Biochemist: The target is an OmpA-like domain-containing protein from Gammaproteobacteria, possibly a single domain of it: MLWQIIVVFFSINLSLADKVDESSMLKTSNPKIQFLTKYIFKTELPSATRYTISTDALFKEDLSYMPQIDQTLSPIVEASKSARRVLIHAFSDAGLQDRIGVAISNEQAQRVMDYLWFKGINYNVMAAQGMGFSEERLLNNKEVLGDFFNRRIEIDIN

The starting binder is a nanobody: QVQLQESGGGLVQAGGSLRLSCAASGRTSSLYVMGWFRQAPGKEREFVAAVFLRTGSTYYADSVKGRFTISRDNAKNTVFLQMNSLKPEDTAVYYCAGVNRAPGGVYESNMKYWGKGTQVTVSS

Structure prediction before any mutation:
Amino acid sequence: MLWQIIVVFFSINLSLADKVDESSMLKTSNPKIQFLTKYIFKTELPSATRYTISTDALFKEDLSYMPQIDQTLSPIVEASKSARRVLIHAFSDAGLQDRIGVAISNEQAQRVMDYLWFKGINYNVMAAQGMGFSEERLLNNKEVLGDFFNRRIEIDIN
Amino acid sequence: QVQLQESGGGLVQAGGSLRLSCAASGRTSSLYVMGWFRQAPGKEREFVAAVFLRTGSTYYADSVKGRFTISRDNAKNTVFLQMNSLKPEDTAVYYCAGVNRAPGGVYESNMKYWGKGTQVTVSS
């Protein structure tokens, strides 16, 4: 069977051992995935590049930015400068009520959009939405990436 | 229409503090970001600080980080700039500015609404 939609390519330089199970490397790798840091990877999709970022690298508990936000989002800012469309989706942790998870993830998505706007990304090419939590939205490659990226921002750039 | 009115400028010795206020009136629901610019004599107007009115996210120029704090009233009609540890090089006219969701960036050319400015003078 085809494994292409759930196959993960591991970078040799990654120090994600605690969050990425080594046994999952036995699956067919997909060269479309590239880790930029232990908190960020990009995925080449048919019509977009997706940057996936753990919200733990972006926000403190009060939703203020982590001190290193500029370093963390620099690749996304650069990729967004010539983009026709920048779609920002945020996903919350398991165990929150639907409305609470959507509200928190909406705030996270909006704060990423505000940041990109501050960096000069045109408002008209951006959209931001919180997706909350559901079991269908857990990453299919949980054995590969672990639970670390279940709380995440996905930024699709094309 | 949005009108912006600054207050709180004045003379202060180096190391001192001032708090600027900017009251917004009119159709304030159109505002996405409010912030502060400043212009020293003989220099171009430069960005100081901004706050996103919905989220409260804040941003600062490198020259003022750790010394200045921008904030908003929860009623969303007033923005403040708390300026601590003031230096003579902070001497300038400080302008409140506002922008709707137009092109990205807190550039002077993107700002749609401006206050008249308030003088801040820091003596050595």
């Amino acid at each position: 069977m085809l494994w292409q939609i759930i196959v993960v390519f591991f970078s040799i330089n990654l120090s994600l051992a605690d969050k990425v199970d080594e046994s999952s490397m036995l699956k067919t790798s997909n060269p479309k995935i590239q880790f930029l840091t232990k908190y960020i990877f990009k995925t080449e999709l048919p019509s977009a590049t997706r940057y996936t970022i753990s919200t733990d690298a972006l926000f403190k508990e009060d939703l203020s930015y982590m001190p290193q936000i500029d370093q963390t989002l620099s690749p996304i800012v650069e990729a967004s400068k010539s983009a026709r469309r920048v779609l920002i989706h945020a996903f919350s942790d398991a165990g929150l009520q639907d409305r609470i998870g959507v509200a928190i993830s909406n705030e996270q998505a909006q704060r990423v959009m505000d940041y990109l706007w501050f960096k000069g990304i045109n408002y008209n090419v951006m959209a931001a939405q919180g997706m909350g939590f559901s079991e269908e939205r857990l990453l299919n490659n949980k054995e590969v990436l672990g639970d670390f990226f279940n709380r995440r921002i996905e930024i699709d750039i094309n | 229409q949005v009108q912006l009115q600054e207050s709180g400028g004045g003379l202060v010795q180096a190391g001192g503090s001032l708090r600027l206020s900017c009251a917004a009136s009119g159709r304030t629901s159109s505002l996405y970001v409010m912030g502060w610019f400043r212009q020293a004599p003989g220099k171009e107007r430069e960005f100081v600080a901004a706050v996103f009115l919905r989220t409260g996210s804040t941003y600062y120029a490198d020259s003022v980080k750790g010394r200045f704090t921008i904030s908003r009233d929860n009623a969303k009609n007033t923005v403040f700039l708390q300026m601590n540890s003031l230096k003579p090089e902070d001497t300038a006219v400080y302008y409140c500015a506002g922008v709707n969701r137009a092109p990205g960036g807190v550039y002077e050319s993107n700002m749609k609404y401006w206050g008249k400015g308030t003088q801040v003078t820091v003596s050595s």

Where do they meet?

Structural biologist: Mainly along a helical stretch of the target, where W117 and F118 sit beside the acidic D114. E107, Q110 and R111 precede them, and K119 through Y123 follow, with Y65 and D70 nearby. The binder covers this site with CDR2 and CDR3, helped by CDR1. Numbering runs sequentially along each chain, not by an antibody scheme. All structures and effects here come from computation, with no experimental measurement.

Biochemist: The starting design is our incumbent, the best so far. What do F52E and Y59K in CDR2 do to it?

Structural biologist: Predicted affinity decreases sharply. The binder's F52 rests against target D114, W117 and F118, while its Y59 lies against target Y65, Y115 and F118. The variant cannot be placed reliably. Trading both rings for charges probably removes aromatic packing and brings a glutamate close to the acidic D114.

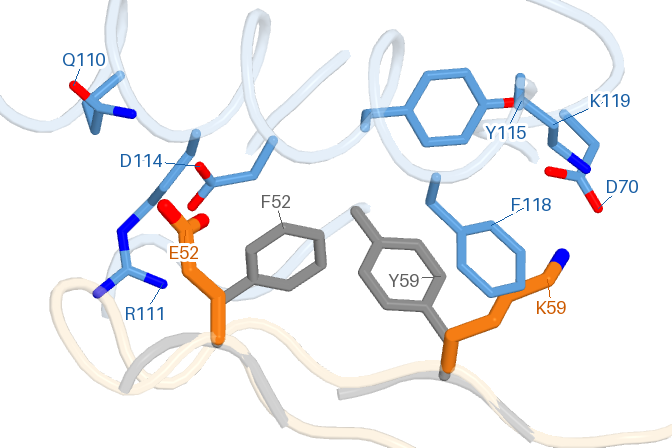
F52E and Y59K overlaid on the earlier pose near target D114, Y115 and F118, with old side chains gray, new ones orange and target residues blue. In every panel, a dashed line is a polar contact in that particular model; the discussion ignores those that don't recur across predictions.

Biochemist: What about R54S in CDR2 with R101P in CDR3?

Structural biologist: That pair underperforms in silico. Binder R54 forms a salt bridge with target E107, whereas serine only grazes Q110. Proline at 101 still lies against target Y123 and gains a backbone hydrogen bond to W117, but loses arginine's hydrogen bond to Y123. Either lost polar contact could matter.

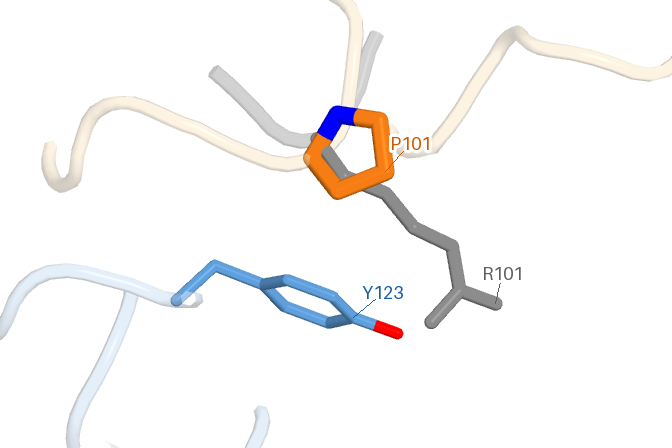
R101P beside target Y123.

Biochemist: And T55R with T58A, both in CDR2?

Structural biologist: Predicted binding is stronger, and this becomes the incumbent. Threonine at 55 hydrogen-bonds to target D114. The longer, positive arginine makes a salt bridge there, adds hydrogen bonds to Q110 and Y123, and keeps the backbone bond to R111. Alanine at 58 only brushes the target, and binder R54 loses its salt bridge. Arginine looks like the main contributor, although this step does not separate the changes.

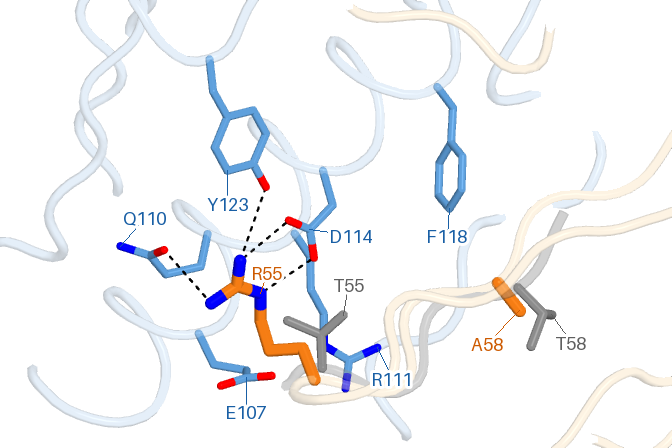
T55R and T58A with target Q110, R111, D114, F118 and Y123.

Biochemist: How does R55K fare alongside G105E in CDR3?

Structural biologist: It is expected to be a much weaker binder, and no dependable pose emerges. Lysine keeps the charge but lacks the branched guanidinium group that lets arginine engage several partners. Binder G105 bonds backbone to backbone with target W117, a close approach that glutamate might obstruct.

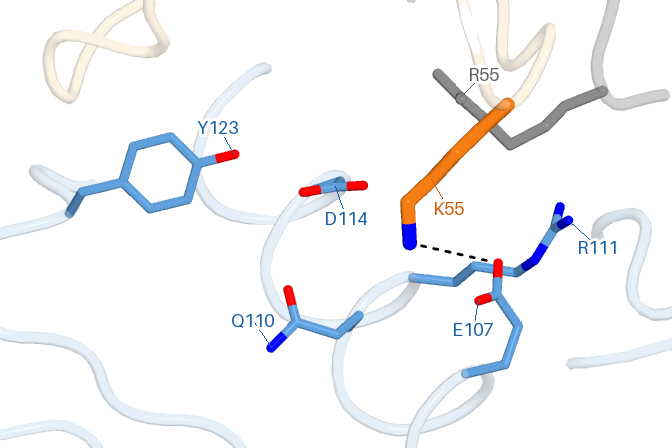
R55K among target E107, Q110, D114 and Y123.

Biochemist: What happens with A102L alone, in CDR3?

Structural biologist: Predicted affinity increases, so the incumbent now carries T55R, T58A and A102L. In the previous incumbent, alanine hardly reaches target W117. Leucine nestles against both W117 and Y123, and its backbone hydrogen-bonds to each. The neighbouring binder P103 also gains a backbone bond to target N122. The larger hydrophobic side chain plausibly fills space by the rings and helps seat the loop.

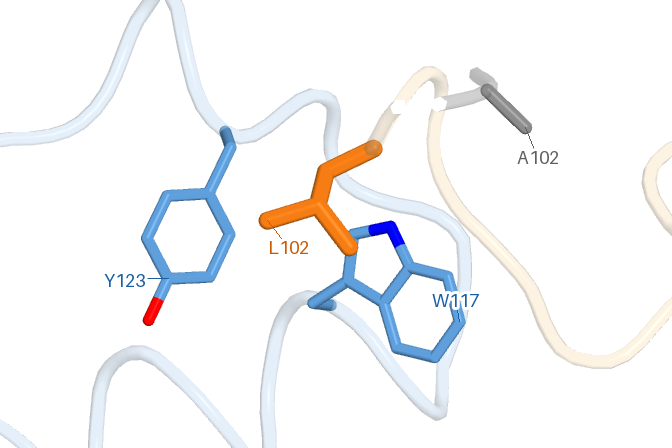
A102L beside target W117 and Y123.

Biochemist: And G104E, further along that loop?

Structural biologist: Predicted binding is far weaker. Glycine skims target W117, G120, I121 and N122. Glutamate gains a backbone bond to W117, but binder F52 and R55 lose contact with target Y123, and binder S57 loses its hydrogen bond to D114. Accommodating a charged side chain here seems to disturb CDR2's fit.

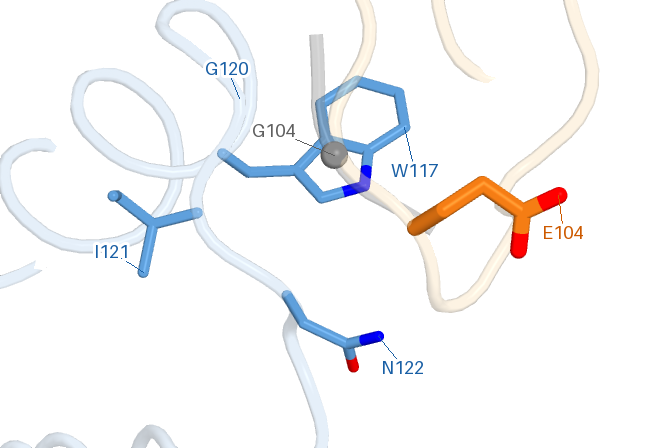
G104E near target W117, G120, I121 and N122.

Biochemist: What comes of A58L with Y107L?

Structural biologist: The variant underperforms badly in silico. Both positions are peripheral: leucine at 58 only grazes target Y65, and leucine at 107 gives up tyrosine's faint contact with K119 and G120. The backbone bond between binder G105 and target W117 also disappears. That suggests an altered CDR3 shape, but the contacts do not fully explain so large a drop.

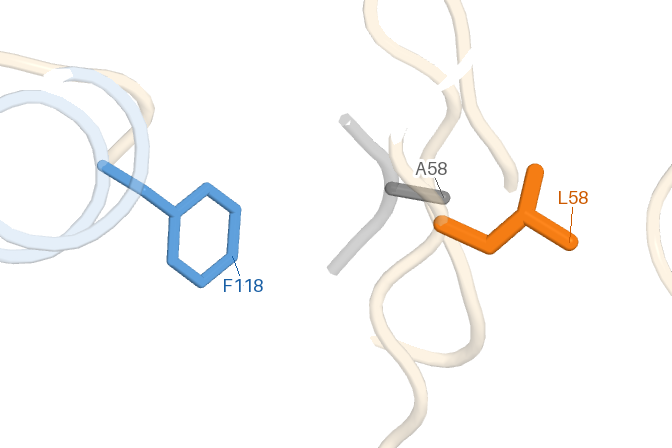
A58L near target F118.

Biochemist: How about F52L together with G105A?

Structural biologist: Predicted affinity decreases steeply, leaving no trustworthy placement. In the incumbent, the F52 ring touches target D114, W117, F118 and Y123. Leucine is hydrophobic too, but may not reproduce that broad, flat surface. Alanine could also restrict the backbone at 105, so the cause remains ambiguous.

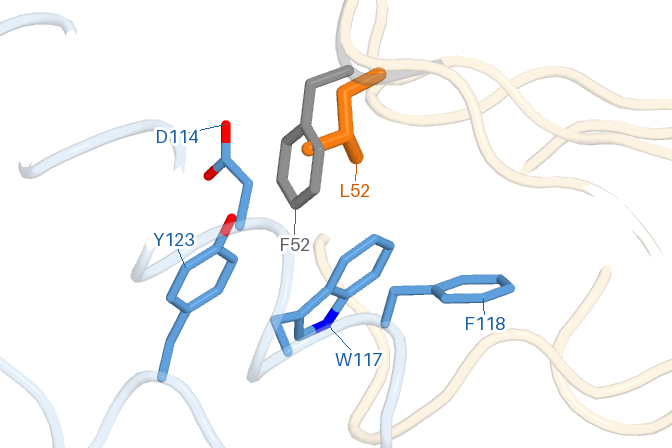
F52L among target D114, W117, F118 and Y123.

Biochemist: What does Y59H do by itself?

Structural biologist: It is expected to be a far weaker binder. In the incumbent, Y59 hydrogen-bonds to target D70 and K119 and lies against Y115 and F118. Histidine touches Y65 and F118 but makes neither bond, and other CDR2 contacts with target Y123 and D114 are lost. The smaller ring probably lacks the reach of tyrosine and its hydroxyl.

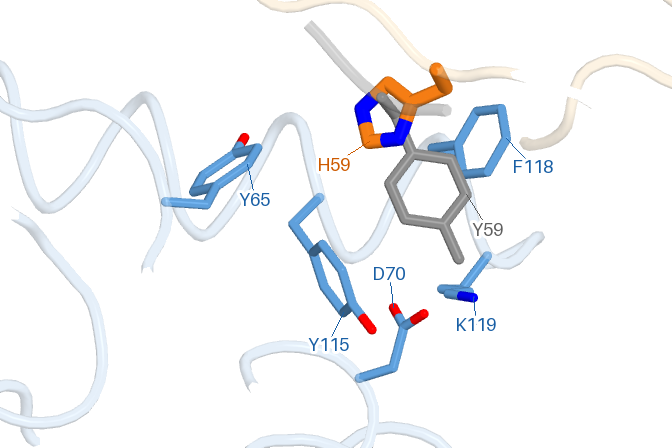
Y59H with target Y65, D70, Y115, F118 and K119.

Biochemist: And Y59T combined with P103L?

Structural biologist: Predicted binding is much weaker, and the pose is too uncertain to read contacts from. Threonine is presumably too short to span target D70 and K119 as tyrosine does. Replacing proline may also loosen CDR3 where its backbone bonds to target N122.

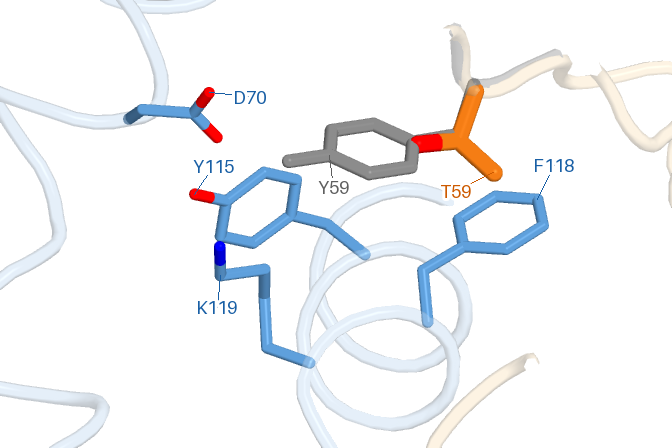
Y59T overlaid on the earlier pose near target D70, Y115, F118 and K119.

Biochemist: What about L102N and G105L, both in CDR3?

Structural biologist: They underperform by a wide margin in silico, with no reliable bound arrangement. Asparagine is close to leucine in size, but offers a polar amide where leucine meets the target's W117 and Y123 rings. Leucine at 105 adds bulk where the backbones meet. Either could unseat the loop.

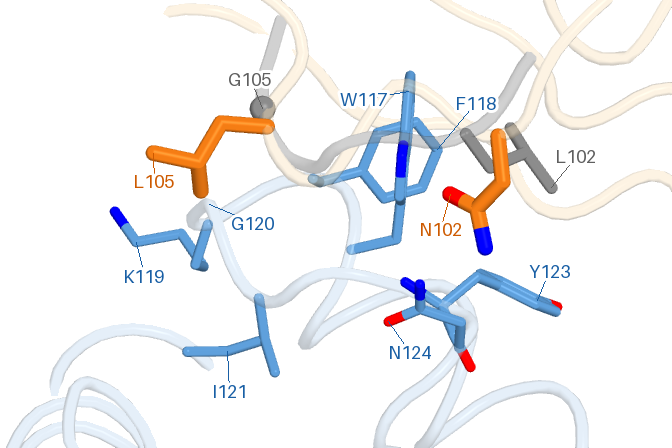
L102N and G105L overlaid on the earlier pose near target W117, F118 and Y123.

Biochemist: How does the step with Y59G and G105S turn out?

Structural biologist: Predicted affinity decreases. Glycine at 59 retains only a trace of contact with target F118, and serine at 105 loses the backbone bond to W117. Binder D62 gains a salt bridge with target K119, which may partly compensate. It is unclear why deleting the ring in this pair costs less than histidine does alone.

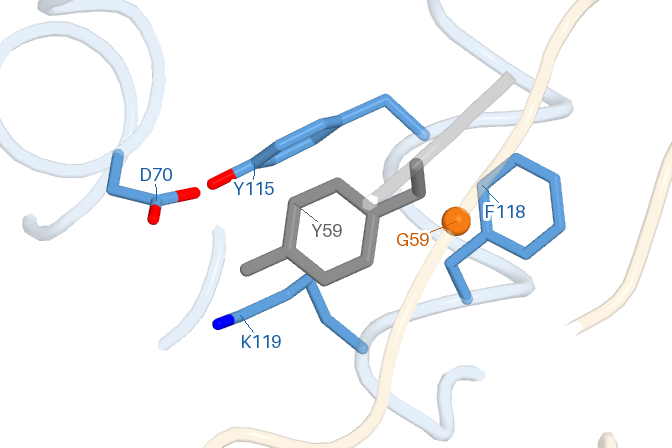
Y59G near target D70, Y115, F118 and K119.

Biochemist: And A58T, restoring the original threonine, with Y107P?

Structural biologist: Predicted binding is weaker. Both positions touch the target only lightly before and after, yet the pose shifts. Binder Y32 gains contacts with target D114 and W117, while binder F52 and R55 lose theirs with Y123. Proline's constrained backbone might reshape CDR3, though an effect from position 58 cannot be excluded.

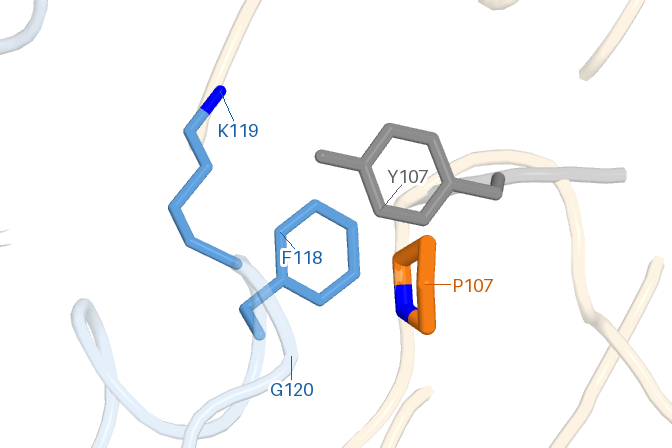
Y107P near target F118, K119 and G120, with the old binder overlaid on the new pose.

Biochemist: What do V99W and G104F do?

Structural biologist: The variant is expected to be a much weaker binder, and it finds no convincing position on the target. Binder V99 already sits against target W117, and G104 lies close to the stretch from G120 to N122. Large rings may overfill these spaces, and losing glycine limits how the loop can turn.

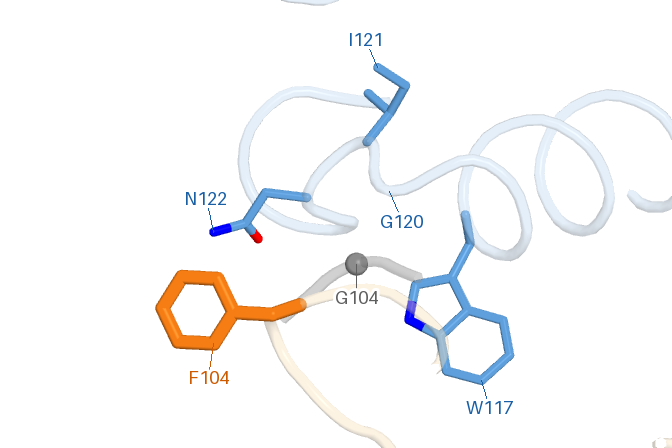
G104F beside target W117, G120, I121 and N122.

Biochemist: What about the reversion R55T, paired with V106S?

Structural biologist: Predicted affinity decreases greatly, without a credible pose. Threonine cannot make arginine's salt bridge to target D114, and serine lacks the nonpolar surface that V106 presents to W117 and F118. The starting design does dock with threonine at 55, which hints that losing valine contributes.

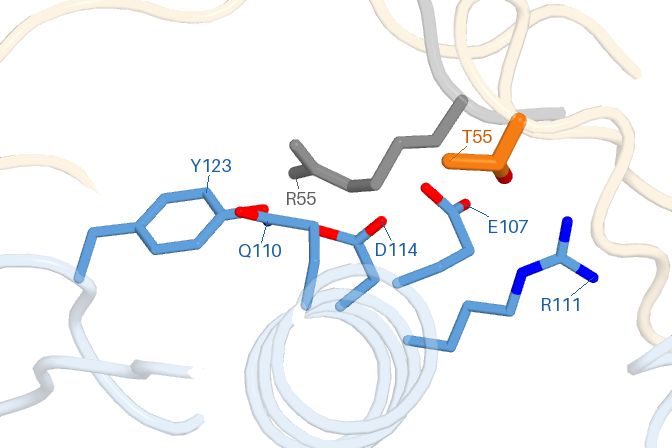
R55T among target E107, Q110, R111, D114 and Y123.

Biochemist: And S57D alone, in CDR2?

Structural biologist: It underperforms severely in silico. Serine hydrogen-bonds to target D114. Aspartate gains a salt bridge with target R111, but puts a negative charge next to D114, and binder R55 loses its hydrogen bonds to R111 and Y123. Repulsion and the disturbed network probably outweigh the new attraction.

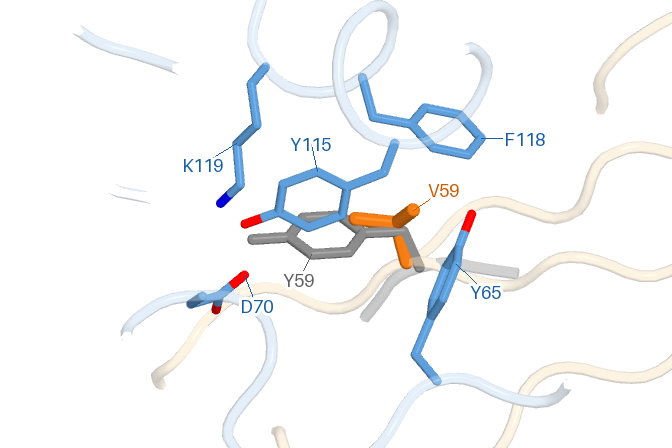
S57D with target Y65, R111, D114 and F118.

Biochemist: How does S57T fare with L102S?

Structural biologist: Predicted binding is weaker. Threonine keeps the hydrogen bond to target D114 and adds contact with Y65. Serine at 102 loses leucine's packing and backbone bonds with target W117 and Y123, and binder P103 lets go of N122. The contacts point toward position 102, consistent with A102L, but S57T is never assessed alone.

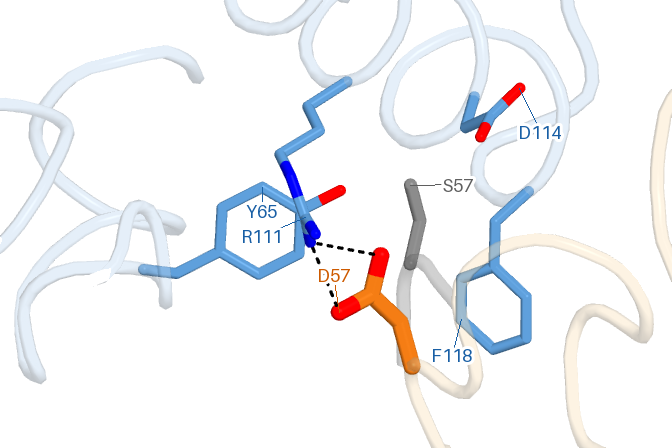
S57T with target Y65, R111, D114 and F118.

Biochemist: Which design is best overall?

Structural biologist: The incumbent carrying T55R, T58A and A102L. Its interface is confidently modelled, and it is expected to be a far stronger binder than the starting design: QVQLQESGGGLVQAGGSLRLSCAASGRTSSLYVMGWFRQAPGKEREFVAAVFLRRGSAYYADSVKGRFTISRDNAKNTVFLQMNSLKPEDTAVYYCAGVNRLPGGVYESNMKYWGKGTQVTVSS

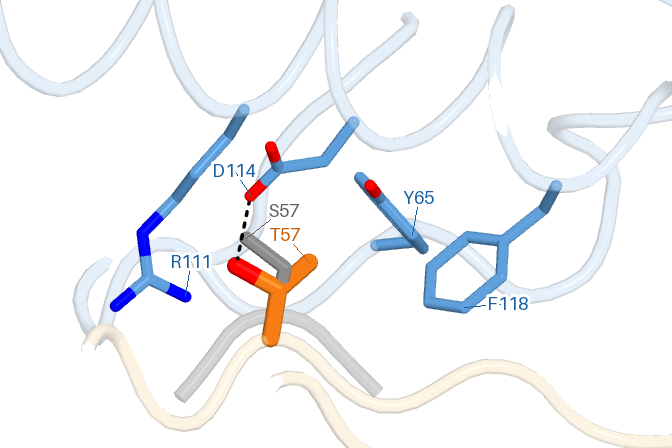
S57T near target R111 and D114.



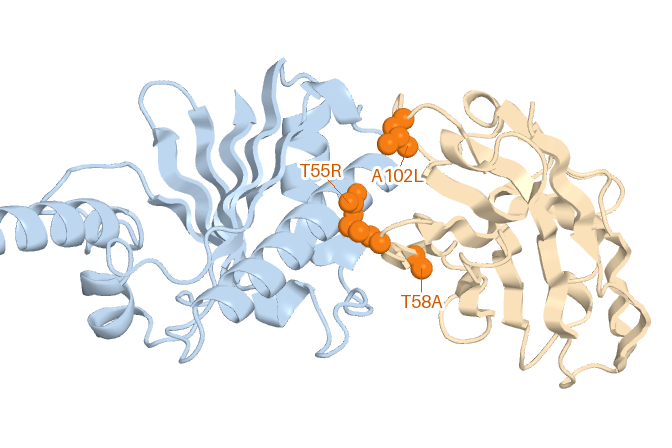
The whole final complex, with the target pale blue, the binder pale orange and side chains that differ from the start as orange spheres.

Biochemist: So what does this target want from a binder?

Structural biologist: The predictions favor a hydrophobic cover over target W117, F118 and Y123, bordered by specific polar contacts. The binder's F52 and L102 supply much of that cover, supported by V33, V99 and V106. Around target D114, they favor a long, positive arginine at binder position 55 and a small, neutral hydroxyl at 57. At 59 they favor tyrosine, which reaches target D70 and K119 while lying against Y115 and F118.

They also favor keeping the binder's P103, G104 and G105, where the CDR3 backbone runs close to target W117 and N122. The clearest things to avoid are an acid at 57 or 104 and histidine at 59, each seen in isolation. Every variant that replaces F52, G105 or Y107 also underperforms in silico, although that evidence comes only from paired changes.